Engineer: The target is a DinB family protein from Bacilli.

Target sequence: MSPLKQFNLARTSLITFIQDLDKDSLDHVSKFFDNTIRWHIGNSLLMDEKLLFVSQKKSQKIPEEYAELFSSDVNVSDWSIEAPSLEQLIEDLINQQNRINSFDELFWKSNVKFKAPYGHIETHGDLLIMLSHREAELLGKIKAMKQVFDAK

Starting binder: MRRLTPEEMWEEVYALMTPREQRRADRLMRKFGIGPDDRPLFLSLLFEPYIEDGEFVVSDEEIEEIVEIVLLLLDLAPDGFDYADFAERERRR

Structure prediction before any mutation:
């Protein structure tokens, strides 16, 4: 199974859904979710970048300030700097997707140096499959968040 | 290269976390049943490739990478993740 095929399906699906969201829906705070759609988009971008490229920091292209905005321990109520626009986040997602697609089969077959708490993750390809699964689940959550916003 | 016991490695990793990261790690570890006495073993199970003769053999850069990875892996664990089940599966390998 090509991990890139599964990743590209998840990433393209995410971009297709979010590209038409307006600012009010992106930044809507509700009692049903701990953070906003904008935060979740940024968190997915940051988590993929950090986990896939943890040993290749020179290959990381995400602005350093995104850690202050989108780390898992950060809520939008903690933000002290301006978050990127949706257009910037989409550009970042596309650029990351292009970089991921640029790695060859040797990289995806190479081993990571850790064991995940779940699954059978041994290679970078296994890791990409797991991240793709997580991103598809995230899109489902984002769709639900949009529905909650629309029903208000 | 540094050579650290699992206990020393956990102390180093935890000390490199920010206070906010420490609180999140503590909360997630309690949620998953990883008590304070089990944390060095948990780290050893996650990062077995860095271990020689029961000790971590790591550079300072690798220690920093391990801090980032352990926090990310705790975040990825499903709500139903159970440390006892994980530890048992790793012993069977």

Analyst: The structures are modeled, so every effect on binding is a prediction.

Engineer: What does L76M do in the binder's fourth helix?

Analyst: Predicted binding is essentially unchanged. Leucine rests against target M47 and R134. The more flexible methionine also reaches target L51 and makes a backbone hydrogen bond to R134, without evident benefit. The starting binder remains the working design.

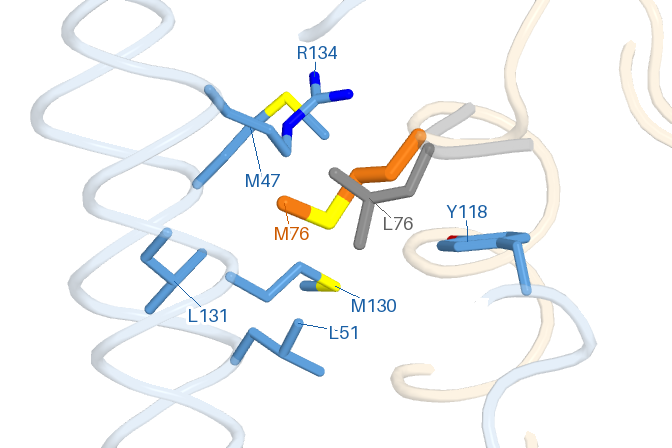
L76M near target M47, L51 and R134, with the old side chain gray, the new one orange and target residues blue. These views use one predicted model apiece and draw its polar contacts as dashes; only those that persist from model to model count as bonds in the text.

Engineer: What about I69H+R89I+R93Q?

Analyst: This candidate ranks lower and is dropped. Histidine keeps isoleucine's contacts with target V54 and F114, but may be too polar there. In helix 5, I89 gives up a faint contact with target P117 and Y118, while Q93 removes a positive charge near target K115. Their effects can't be separated.

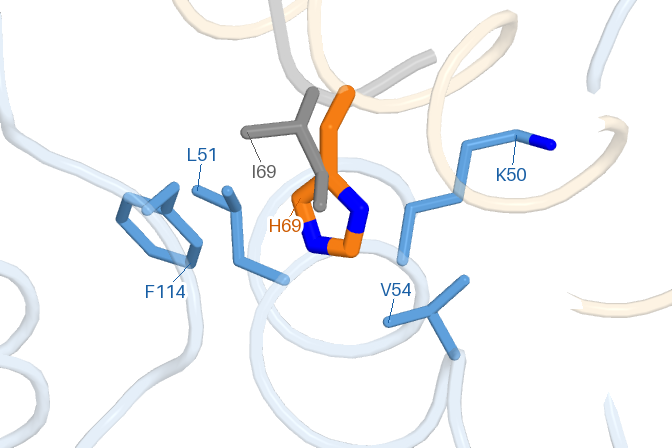
I69H beside target V54 and F114.

Engineer: And L46V+P49V+L76M?

Analyst: The combination is expected to enhance affinity and becomes the working design. In helix 3, V46 preserves the backbone hydrogen bond to target K115, and V49 touches target K113 as proline did. M76 adds target L51, L131 and the backbone bond to R134. Since L76M alone was neutral, one or both valines probably contribute.

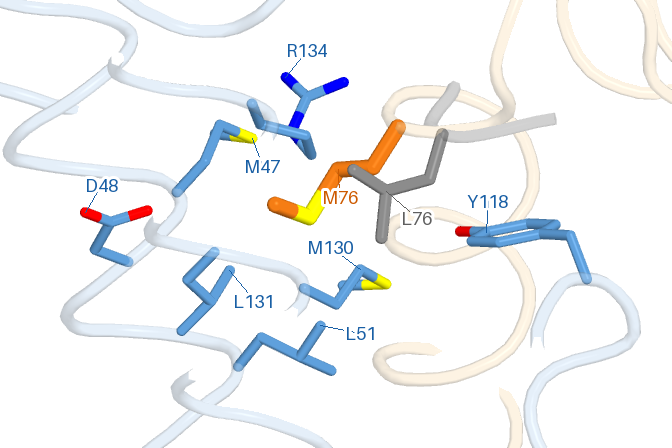
L76M among target M47, L51, L131 and R134.

Engineer: How does R20N+E65H+I69F fare?

Analyst: Predicted binding is much weaker, so it is discarded. Neutral N20 loses the salt bridge from helix 2 to target D73, and H65 loses the hydrogen bond to target S55. F69 trades target V54 for L51. Its bulk may disturb helix 4, where binder E68 also loses its salt bridge to target K57.

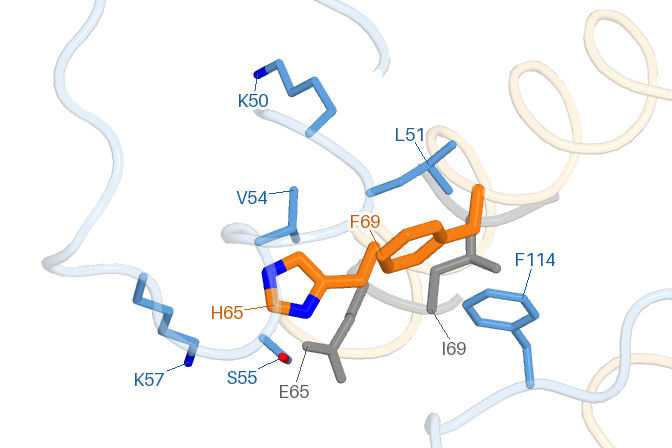
I69F and E65H near target L51, V54, S55 and F114.

Engineer: What happens with L73A+M76K+P78K?

Analyst: It ranks far lower and is rejected. The model cannot place this binder reliably, so its contacts are unknown. Previously, L73 lay against target F114 and A116, M76 against target M47 and L51, and loop residue P78 against target Y118. Shrinking one and charging the others plausibly dismantles a hydrophobic anchor.

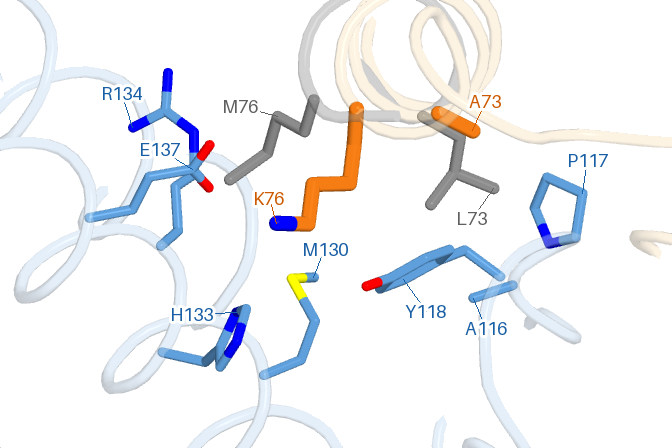
M76K and L73A near target A116, P117, Y118 and R134.

Engineer: And F47Y+E48D+L73K?

Analyst: These edits are predicted to impair binding severely and are not kept. Again, no trustworthy arrangement emerges. Binder F47 and L73 both met target F114, a nonpolar ring unlikely to welcome a hydroxyl or a charge. The shorter D48 might also miss E48's salt bridge to target K115.

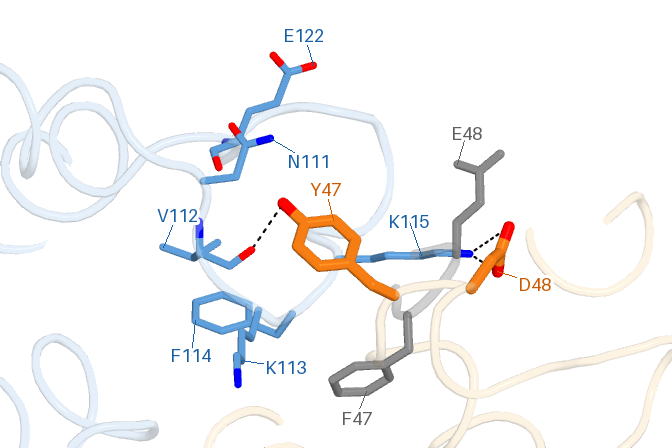
F47Y and E48D near target K113, F114 and K115.

Engineer: What does I69T do?

Analyst: It is predicted to improve binding and joins the working design. Threonine keeps isoleucine's contact with target F114 but releases V54. Binder E65 now touches V54, and binder L73 reaches target L51. The smaller side chain may let helix 4 settle more snugly.

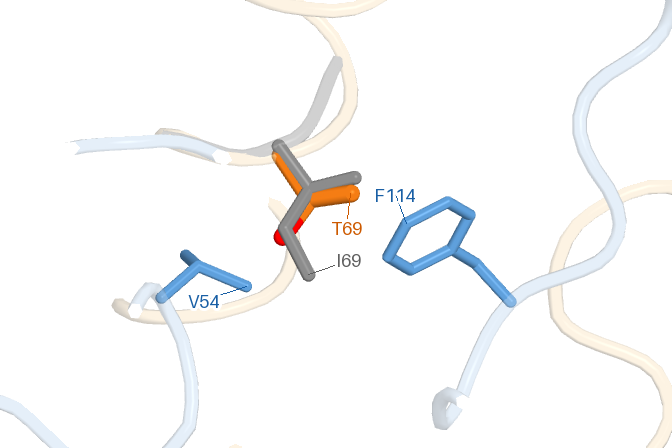
I69T beside target V54 and F114.

Engineer: How about L45I+V46L+M76L?

Analyst: Predicted binding is weaker, and the working design stands. Position 45 only grazes target K115 either way. L46 adds a contact with target P117, while L76 keeps methionine's nonpolar partners but loses the backbone bond to target R134. Undoing part of the earlier gain may be the cost.

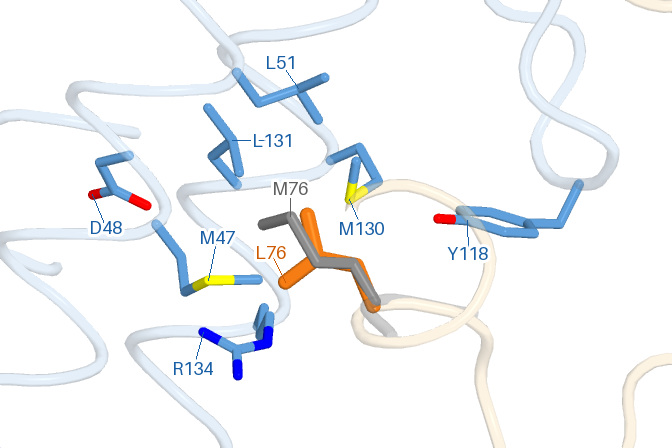
M76L among target M47, L51 and R134.

Engineer: And L4F?

Analyst: It ranks about level and is not adopted. Position 4, in the first strand, has no lasting contact with the target as either residue.

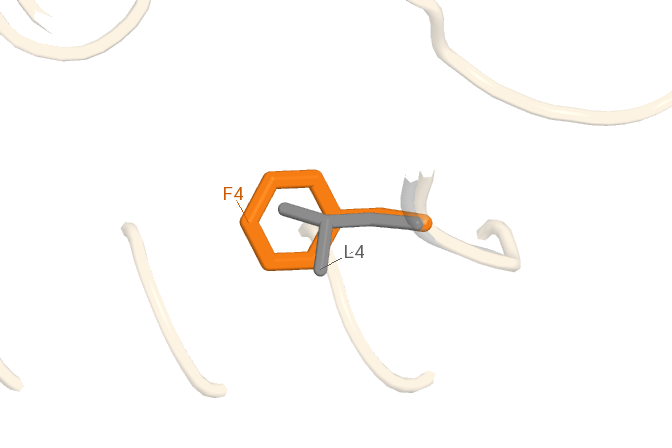
L4F, with no target residue close enough to draw.

Engineer: What about L45Y+E68D+M76K?

Analyst: This is expected to reduce affinity sharply and is set aside. Y45 leans more fully on target K115, and D68 switches its salt bridge from target K57 to K50. K76 abandons target M47 and L51 and puts a positive charge beside target R134, a likely source of repulsion.

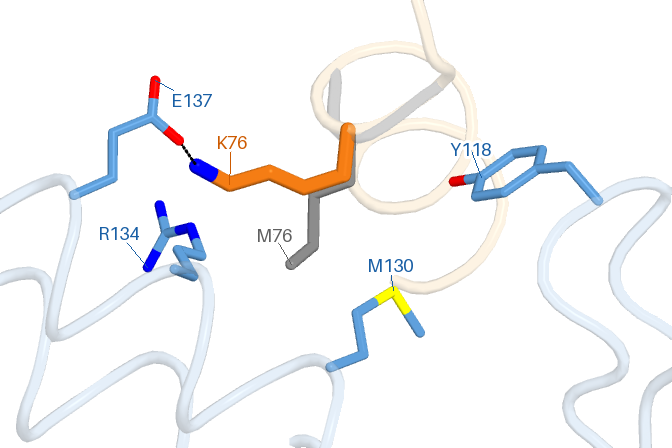
M76K near target Y118 and R134, with the old binder overlaid on the new pose.

Engineer: And M76P?

Analyst: Predicted binding is far weaker, so methionine stays. Proline loses target M47, L51 and the backbone bond to R134, merely brushing Y118 and R134. It is short and lacks a backbone NH, so it probably both vacates the site and distorts the helix.

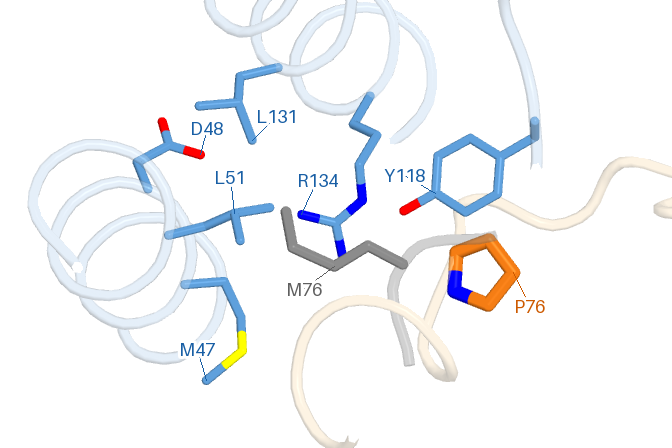
M76P near target M47, L51, Y118 and R134.

Engineer: How does L45F+L72K+F81Y compare?

Analyst: The candidate ranks much lower and is discarded. F45 still only skims target K115, and loop residue Y81 keeps target P117 and Y118. K72 retains leucine's neighbors, target M47, K50 and L51, but a positive charge among hydrophobic residues and another lysine is the likeliest problem.

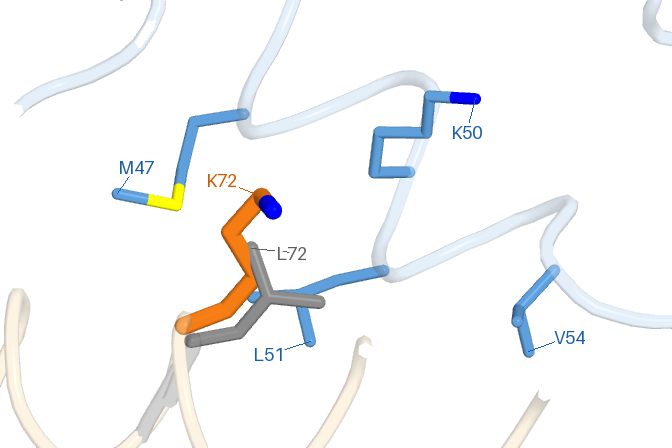
L72K against target M47, K50 and L51.

Engineer: What about L4F+L41N+D82R?

Analyst: Predicted binding is stronger, making this the working design. None of these positions, in strand 1, helix 3 and a loop, holds the target before or after. Binder R89 gains a hydrogen bond to the backbone of target A116, suggesting an indirect effect. L4F alone was neutral, and the contacts don't reveal which edit matters.

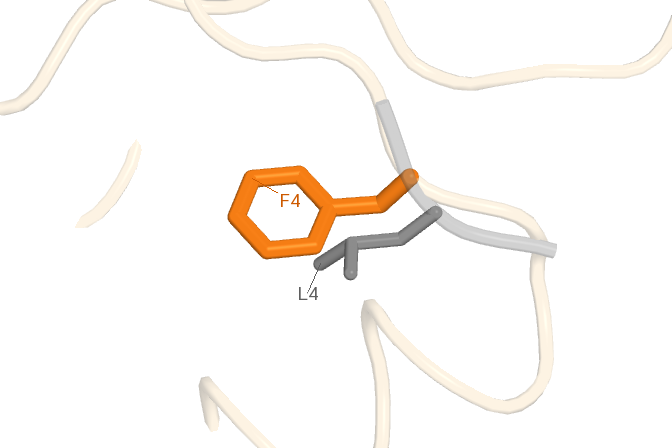
L4F, with no target residue within drawing range.

Engineer: And Y50D, in helix 3?

Analyst: It is expected to reduce affinity, so tyrosine stays. The ring lay against target K113, whereas aspartate makes no lasting contact, and binder V49 loses K113 too. That lysine seems to favor a broad surface over a short acid here.

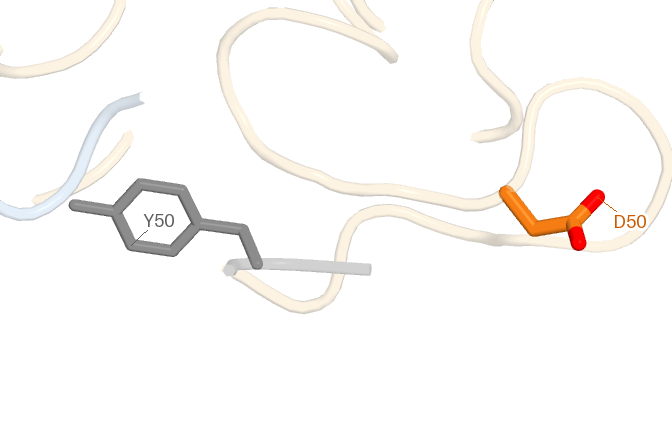
Y50D, with the old binder overlaid on the new pose and no target residue close enough to draw.

Engineer: What does R20K+E65I+F81I do?

Analyst: Expected affinity is about the same, and the edits are not kept. K20 loses the salt bridge to target D73, I65 loses the hydrogen bond to target S55, and I81 keeps target Y118 but not P117. These contacts look dispensable, though binder F86 newly touches target A116 and may compensate.

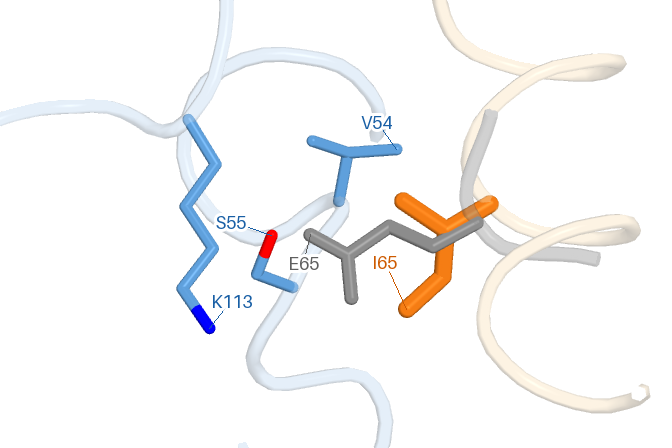
E65I near target V54 and S55.

Engineer: And V46L+M76L+F86H?

Analyst: It ranks lower and is dropped. L46 again adds target P117, which H86 touches as phenylalanine did. L76 keeps methionine's contacts, this time including the backbone bond to target R134, so that bond cannot explain both setbacks with V46L+M76L. Elsewhere, binder L73 loses target P117 and binder R89 loses target A116, hinting at a subtly poorer fit.

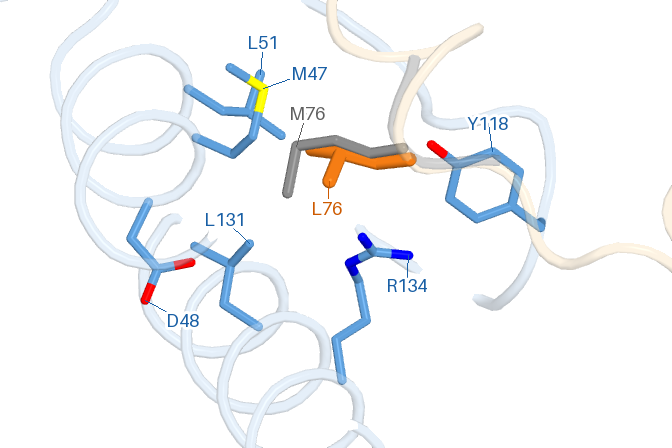
M76L beside target M47, L51 and R134.

Engineer: Which design is best overall?

Analyst: The one carrying L4F+L41N+L46V+P49V+I69T+L76M+D82R. It ranks far above the start, with a confidently predicted interface.

Final binder: MRRFTPEEMWEEVYALMTPREQRRADRLMRKFGIGPDDRPNFLSLVFEVYIEDGEFVVSDEEIEEIVETVLLLLDMAPDGFRYADFAERERRR

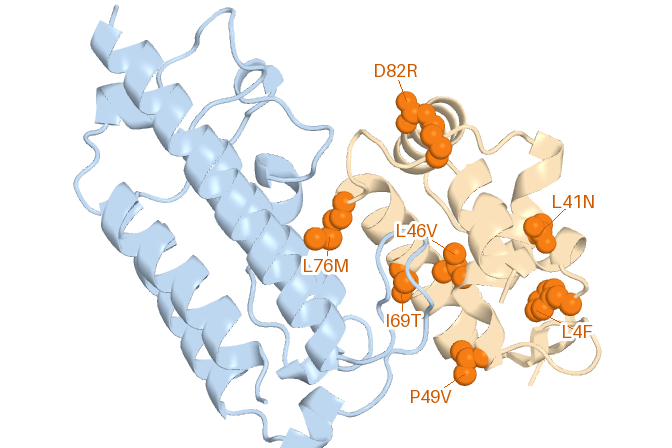
The final complex, with the target pale blue, the binder pale orange and side chains changed from the start as orange spheres.

Engineer: What does this target want from a binder?

Analyst: The predictions favor hydrophobic side chains at binder positions 72, 73 and 76, covering target M47, L51 and F114, with small threonine at 69. V46 with M76 is preferred over a leucine pair.

Along the target loop from K113 to Y118, the favored design uses V46's backbone bond to K115, F47 against F114, V49 and Y50 against K113, and nonpolar rings at 78, 81 and 86 over P117 and Y118. At the rim, binder E68 pairs with target K57 and binder E48 with target K115, while the polar contacts from binder 20 and 65 appear more negotiable.

Avoid proline at 76 and aspartate at 50. Lysine at 72, 73 or 76 and rings at 69 also look unfavorable, though they appear only alongside other edits.